Scientist: A phenylalanine sits on a strand of our target, 4a-hydroxytetrahydrobiopterin dehydratase from Sphingomonas, just where a nanobody is modelled to dock. Numbering is sequential along each chain.

The target is: MDIPDGWAASADGKAIDKSFAFADFSEAFGFLTRVAMHAEKIDHHPEFTSVWNKVDFRLTSHDASGVTDRDAALARAIDKLAGQ

The starting nanobody is: QVQLVESGGGLVQAGGSLRLSCAASRRTDSINIMAWFRQAPGKEREFVAKINWHRGTTTYGDSVKGRFTISRDKGKNTVYLQMDSLKPEDTAVYYCAATRTYLKTNDEGFFDYWGQGTQVTVSS

The predicted pose of the binder on its target:
């Protein structure tokens, strides 16, 4: 499978990562909230860190010990929700 | 690590045009945003323009909107700044910058990689 544009493989190849920055915390948290609702709908959830106006994502499929098509699908949804 | 090299600066008369280039020293699929900033003597560095590397969408600073155009050539790992209708107020050192972070903000603090700068001087 192909890693979506702008996502980077982790050093061990078991995850894909991408960071997003917004004007302020409100915009970052609103974005993260929309991601959370989508993740719940598709039953596939990201690891994330949210600090001030930046959200860092790490996507992996724990049951597969690596990256799967579900991670790629979630990555594309996150990109769309960010307005990309 | 990504190294950015600007070129195309110089002296130009007011009303004229100039095209800046910024070449990345190596390919990286994780770069999300490339941008131009500028700094005039005695002033703080100012956002000029940015482009989403993958989608090509652009954002401009208010002072250059309608006169400057940012573009990129993914095959050459290069971004460009076409500057038209130049004014003496555009005189500055222009810096290329890049980040792995997708930005909904123009804050220079999110840019990981910076070029050395190229001088643009606009004479009246």
């Amino acid at each position: 499978m192909d890693i979506p544009d702008g996502w980077a493989a982790s050093a061990d190849g078991k995850a894909i990562d991408k960071s997003f920055a917004f004007a302020d915390f409100s915009e970052a948290f609103g974005f993260l909230t929309r991601v959370a609702m989508h993740a719940e709908k598709i039953d596939h959830h990201p690891e994330f860190t949210s600090v001030w106006n930046k959200v860092d994502f790490r996507l992996t499929s724990h049951d597969a010990s690596g990256v799967t098509d579900r991670d790629a699908a979630l990555a594309r949804a996150i990109d769309k929700l960010a307005g990309q | 690590q990504v190294q950015l090299v600007e070129s195309g600066g110089g002296l130009v008369q007011a009303g004229g045009s100039l095209r800046l280039s910024c070449a990345a020293s190596r390919r990286t699929d994780s770069i999300n945003i490339m941008a131009w900033f500028r700094q005039a003597p005695g002033k703080e560095r100012e956002f000029v323009a940015k482009i989403n590397w993958h989608r090509g969408t652009t954002t401009y600073g208010d002072s250059v909107k309608g006169r400057f155009t940012i573009s990129r050539d993914k095959g050459k790992n290069t971004v460009y700044l076409q500057m038209d209708s130049l004014k003496p107020e555009d005189t500055a050192v222009y810096y290329c910058a890049a980040t792995r972070t997708y930005l909904k903000t123009n804050d220079e603090g999110f840019f990981d990689y910076w070029g050395q700068g190229t001088q643009v001087t606009v004479s009246s």

How do they meet?

Colleague: Every structure and binding effect here is computed, not measured. The binder's CDR3 runs along that strand, hydrogen bonding backbone to backbone with target Ser19 and Ala21, on either side of Phe20. CDR1 and CDR2 meet the target loop at Gly6, and CDR2 also reaches the target's last residue, Gln84.

Scientist: Rate the binder mutations Asn32Ser/Thr101Tyr as positive, negative, or null for affinity.

Colleague: Strongly negative, by prediction, with no reliable docking. Asn32 in CDR1 hydrogen bonds to the target's Gly6 backbone, while Thr101 in CDR3 lies against the strand. Serine may be too short or tyrosine too bulky; this trial cannot separate them.

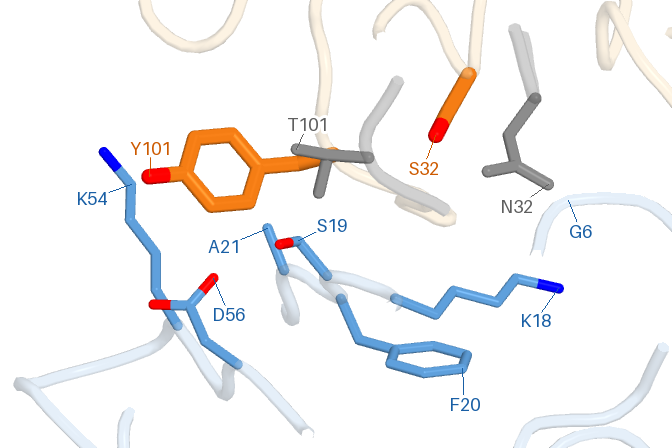
Asn32Ser/Thr101Tyr near target Gly6 and Phe20, with old side chains gray, new ones orange and target residues blue. The close-ups each come from a single predicted structure, whose polar contacts are dashed; only those that persist from model to model count as bonds in the text.

Scientist: True or false: Asn52Leu/Lys104Gln weakens binding.

Colleague: True, it is predicted to be far weaker. Asn52 in CDR2 only grazes target Gln84, while Lys104 in CDR3 pairs backbones with target Ala21 and rests on Phe22. The variant has no dependable placement, so the cause stays open.

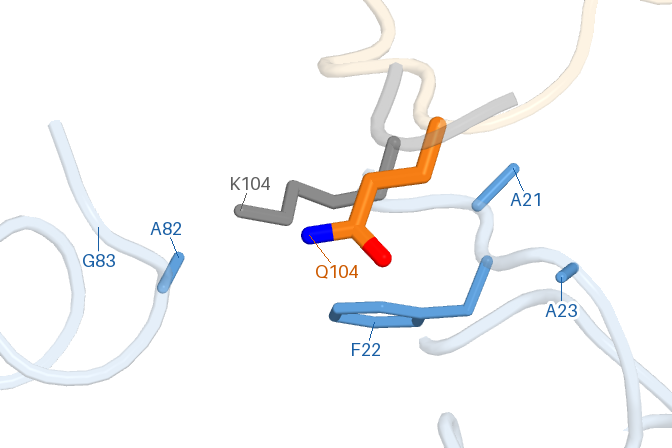
Lys104Gln near target Ala21 and Phe22.

Scientist: Up, down, or flat: how does Tyr102Phe affect binding?

Colleague: Up, as modelled, making this the current lead. Both CDR3 residues keep the backbone bonds to target Ser19 and Ala21 and nestle against Phe20, Ala82 and Gln84. Only the hydroxyl goes, so I infer that this largely nonpolar patch prefers a plain ring.

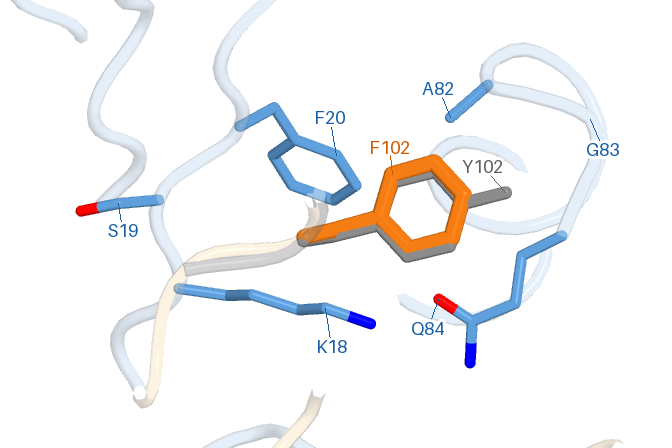
Tyr102Phe near target Phe20, Ala82 and Gln84.

Scientist: How do you rate His54Tyr/Arg55Lys in CDR2?

Colleague: Positive for predicted affinity, and both join the current lead. Tyr54 covers target Asp5 and Gly6 as histidine does, though without its hydrogen bond to the Gly6 backbone. Lys55 settles against target Gln84, which arginine only brushes in the previous lead. That closer fit may help, but neither mutation is isolated.

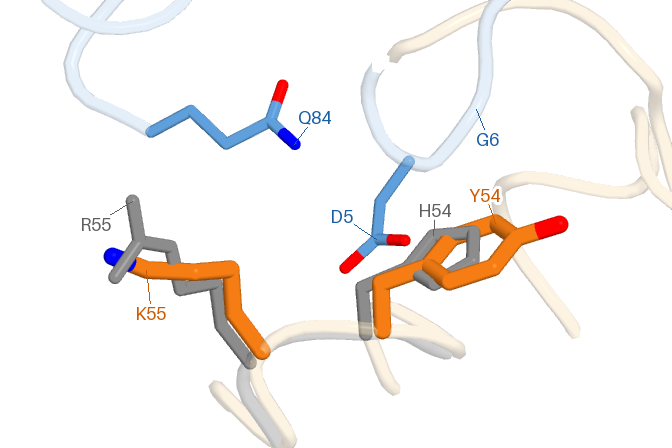
His54Tyr/Arg55Lys near target Asp5, Gly6 and Gln84.

Scientist: True or false: Thr105Ser in CDR3 makes a weaker binder.

Colleague: True, computed binding falls sharply. Thr105 lies against target Ala21 and Phe22, and with serine no convincing complex emerges. Serine keeps the hydroxyl but lacks the methyl, which probably supplies packing or steadies the loop.

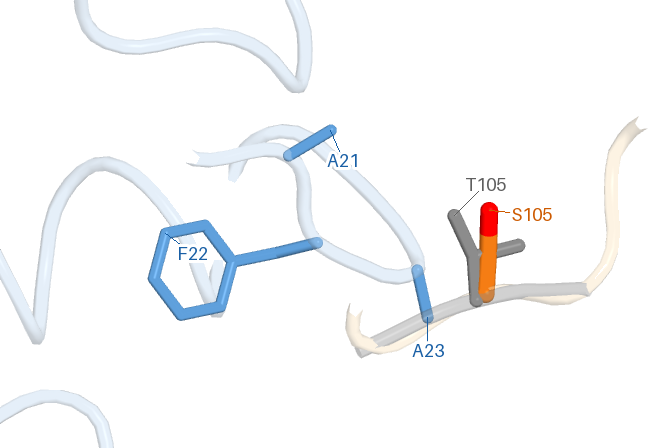
Thr105Ser near target Ala21, Phe22 and Ala23.

Scientist: Up, down, or flat for Phe102Val?

Colleague: Down, in the prediction. Valine keeps the strand bonds but no longer reaches target Ala82, and binder Thr105 slips off target Ala21. Binder Lys55 and Lys104 gain hydrogen bonds to the target backbone at Gly83 and Ala82, apparently too little to replace the ring.

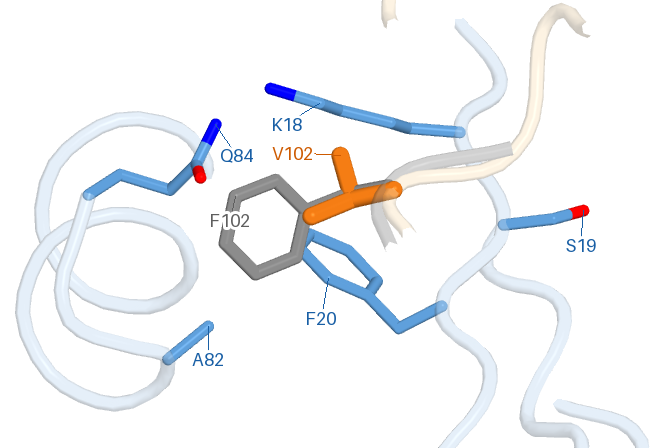
Phe102Val near target Phe20 and Ala82.

Scientist: Rate Tyr54Trp/Thr105Ser for affinity.

Colleague: Strongly negative, as computed. Tryptophan still covers target Asp5 and Gly6, but Ser105 only skims target Ala21, Phe22 and Ala23. The serine is damaging alone, so this says little about tryptophan.

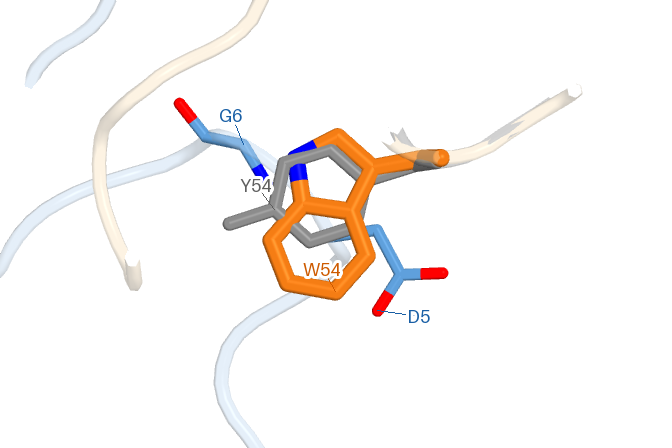
Tyr54Trp near target Asp5 and Gly6.

Scientist: True or false: Arg100Lys weakens binding.

Colleague: False; predicted binding barely shifts, and the current lead keeps arginine. Either CDR3 residue hardly meets target Ser19, and the positive charge is preserved. Binder Asn32 gains a hydrogen bond to target Lys18, without evident benefit.

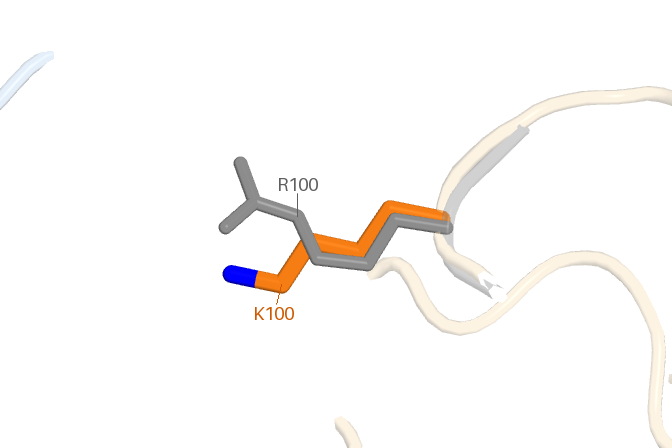
Arg100Lys, with no target residue close enough to draw.

Scientist: Which way does Tyr54His/Phe102Tyr move binding?

Colleague: Down, as modelled. Both positions return to their starting residues and keep the current lead's contacts, so contacts don't explain it. The result does agree with the earlier gain from removing the hydroxyl at binder position 102.

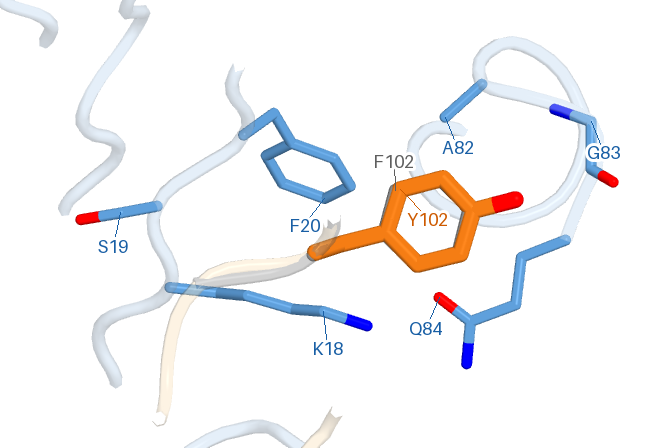
Phe102Tyr near target Phe20, Ala82 and Gln84.

Scientist: Positive, negative, or null for Phe102Leu/Lys104Leu?

Colleague: Negative for expected affinity. Leu104 keeps lysine's contacts, while Leu102 trades target Ala82 for Lys18. Binder Asn52 gains a hydrogen bond to target Gln84, but binder Thr105 loses target Ala21. The losses resemble valine's, though either mutation could contribute.

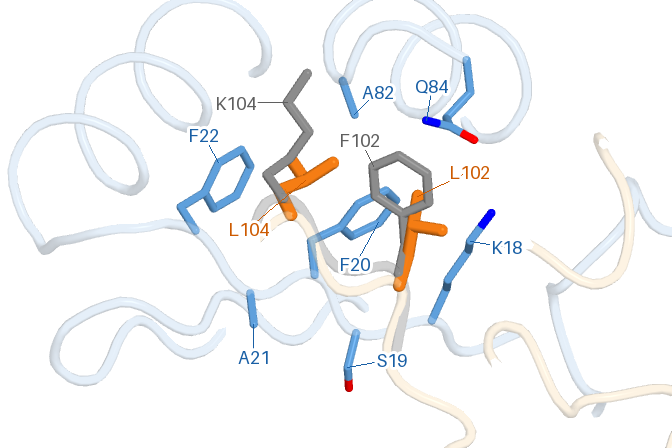
Phe102Leu/Lys104Leu near target Lys18, Phe20 and Phe22.

Scientist: True or false: Asn32Arg/Tyr54Trp gives a weaker binder.

Colleague: True, far weaker by prediction, with no trustworthy docking. The residues being replaced both lie against target Gly6. Glycine lets neighbours approach its backbone closely, so enlarging both may crowd the loop.

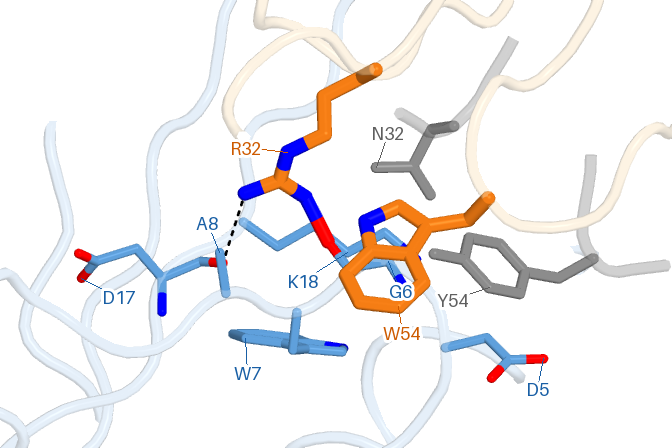
Asn32Arg/Tyr54Trp near target Asp5, Gly6 and Lys18.

Scientist: Up, down, or flat for Ser30Arg/Tyr54Arg?

Colleague: Far down, as computed. Ser30 in CDR1 sits against target Ala8, and binder Tyr54 against target Asp5 and Gly6. The variant finds no clear placement. Arginine might pair with aspartate in principle, but these long, charged side chains may not fit.

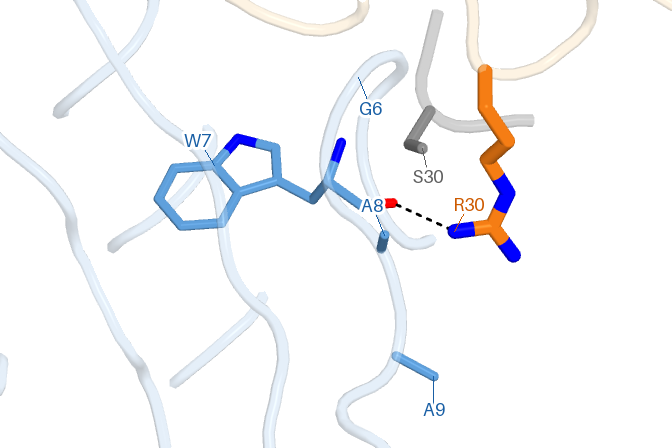
Ser30Arg near target Trp7 and Ala8.

Scientist: How do you rate Asn32Thr?

Colleague: Strongly negative for predicted affinity. Threonine loses the hydrogen bond to target Gly6 and scarcely reaches it, while binder Thr105 comes off target Ala21. Polarity alone seems insufficient: a short, branched alcohol cannot place a donor where asparagine's amide does.

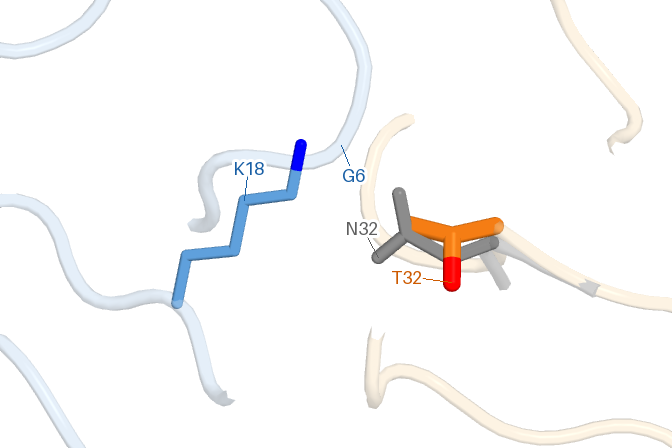
Asn32Thr near target Gly6 and Lys18.

Scientist: True or false: Asn52Gln/Phe102Leu weakens binding.

Colleague: True, modelled binding drops steeply. Gln52, like asparagine, only grazes target Gln84. Leu102 again misses target Ala82, although binder Lys104 gains a bond to that residue's backbone. The contacts don't explain why the drop is so large.

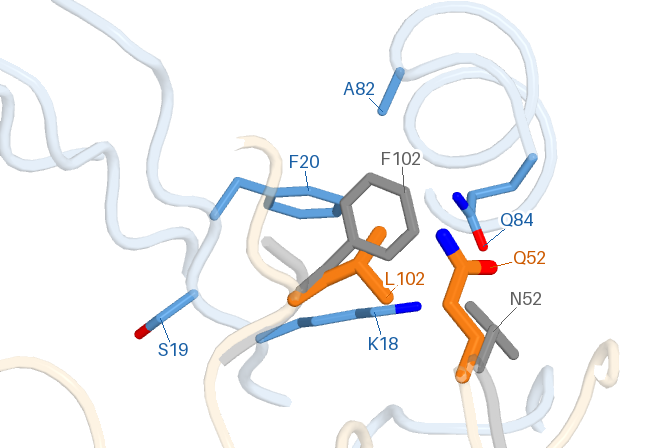
Asn52Gln/Phe102Leu near target Phe20, Ala82 and Gln84.

Scientist: Which way does Asn32Gly/Leu103Pro move binding?

Colleague: Far down, by prediction, leaving no credible complex. Glycine removes the amide that bonds to target Gly6. Binder Leu103 hardly touches target Ala21, but proline there could distort the CDR3 stretch that pairs with the strand. Either might suffice.

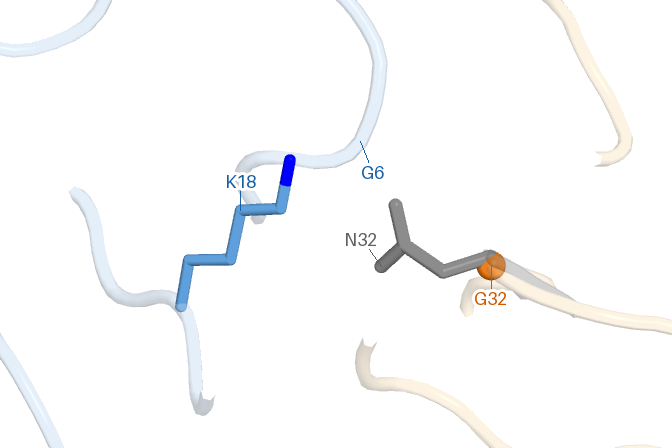
Asn32Gly, laid onto the earlier design's pose, near target Gly6 and Lys18.

Scientist: Rate Phe102Asn for affinity.

Colleague: Strongly negative, as modelled. The backbone bonds and contact with target Phe20 survive, but packing against Ala82 and Gln84 goes. Binder Lys104 gains a bond to target Ala82, and binder Thr105 loses target Ala21. A small polar amide seems a poor cover for this patch.

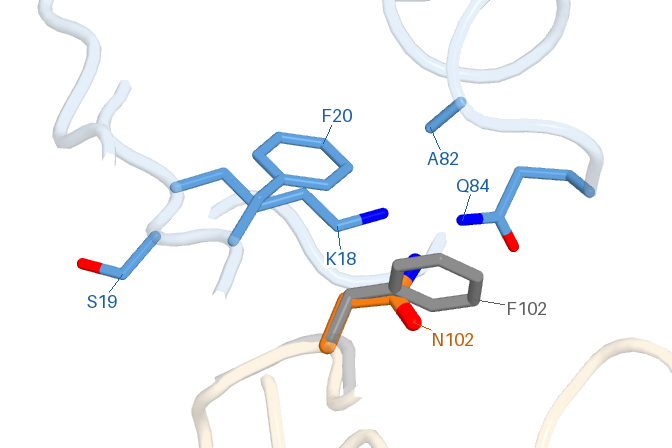
Phe102Asn near target Phe20, Ala82 and Gln84.

Scientist: True or false: Asn32Asp/Lys55Asp makes a weaker binder.

Colleague: True, it is expected to be much weaker, and its placement is uncertain. Aspartate cannot donate asparagine's hydrogen bond to target Gly6. Negative charges near target Asp5 and the chain's end at Gln84 may also be repelled.

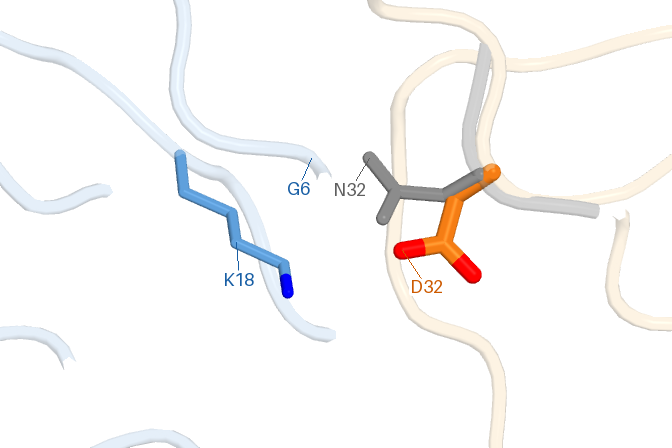
Asn32Asp near target Gly6 and Lys18.

Scientist: Up, down, or flat for Asn32Gln/Phe102Tyr?

Colleague: Far down, as computed. Gln32 still bonds to target Gly6 and Tyr102 keeps the ring's contacts, so the contacts offer no explanation. The hydroxyl is already disfavored, and glutamine's extra length may add strain.

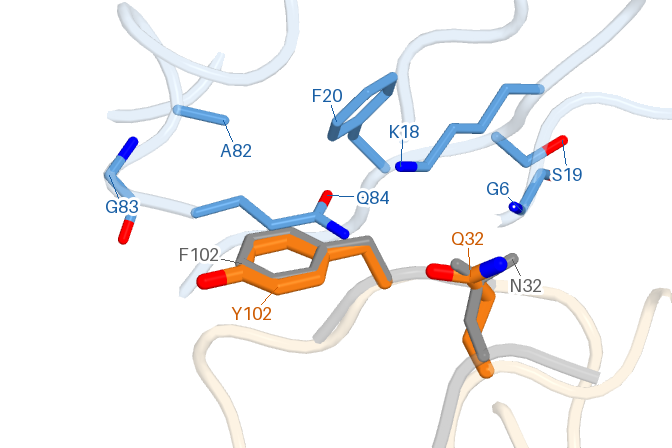
Asn32Gln/Phe102Tyr near target Gly6, Phe20 and Ala82.

Scientist: Positive, negative, or null for Thr99Ser/Gly109Ser?

Colleague: Positive for predicted affinity, and both enter the current lead. Neither CDR3 position holds a lasting target contact before or after, so they may act through loop shape. Binder Asn32 gains a hydrogen bond to target Lys18, but that also appears with Arg100Lys without helping.

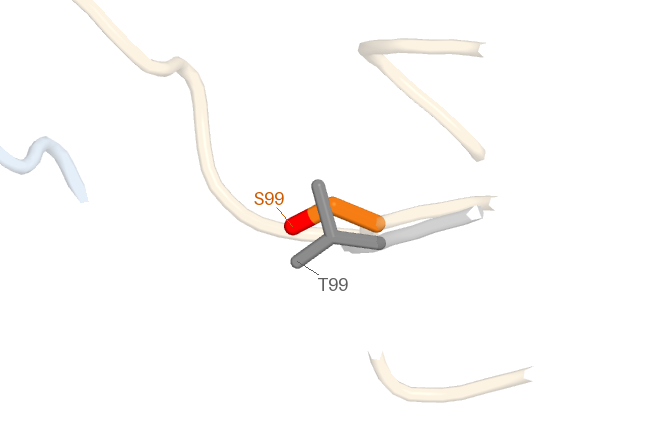
Thr99Ser, with no target residue close enough to draw.

Scientist: Which design is best overall?

Colleague: The one carrying His54Tyr/Arg55Lys/Thr99Ser/Tyr102Phe/Gly109Ser. It is predicted to bind far better than the start, with a confidently modelled interface.

Its sequence is: QVQLVESGGGLVQAGGSLRLSCAASRRTDSINIMAWFRQAPGKEREFVAKINWYKGTTTYGDSVKGRFTISRDKGKNTVYLQMDSLKPEDTAVYYCAASRTFLKTNDESFFDYWGQGTQVTVSS

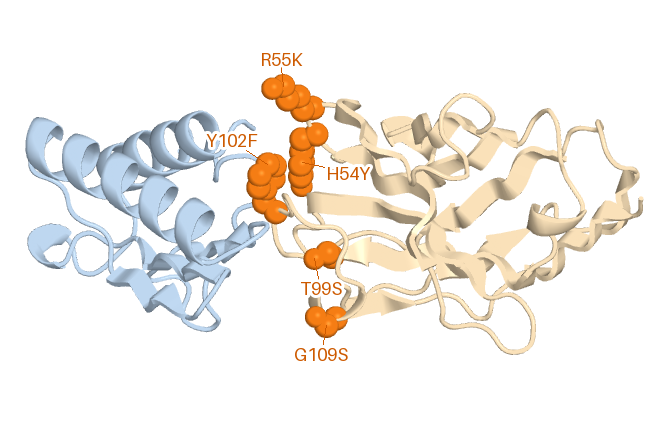
The final complex, with the target pale blue, the binder pale orange and side chains that differ from the start as orange spheres.

Scientist: So what does this target want from a binder?

Colleague: The predictions favor a CDR3 whose backbone at positions 102 and 104 pairs with the target strand, supported by closely fitting side chains. Binder position 102 does best with phenylalanine against target Phe20, Ala82 and Gln84, position 105 with threonine against target Ala21 and Phe22, and position 32 with asparagine at target Gly6.

Binder Tyr54 and Lys55 are favored as a pair, as are Ser99 and Ser109 away from the contact surface. Binder Thr101 lines the strand, and binder Phe110, never varied, lies against target Ala21, Asn53 and Lys54.

The predictions argue against shrinking binder position 102 or making it polar, trimming Thr105 to serine, and replacing Asn32. Extra bulk or charge beside the target's Gly6 loop and proline in the paired stretch also look risky, though that evidence comes only from combined mutations.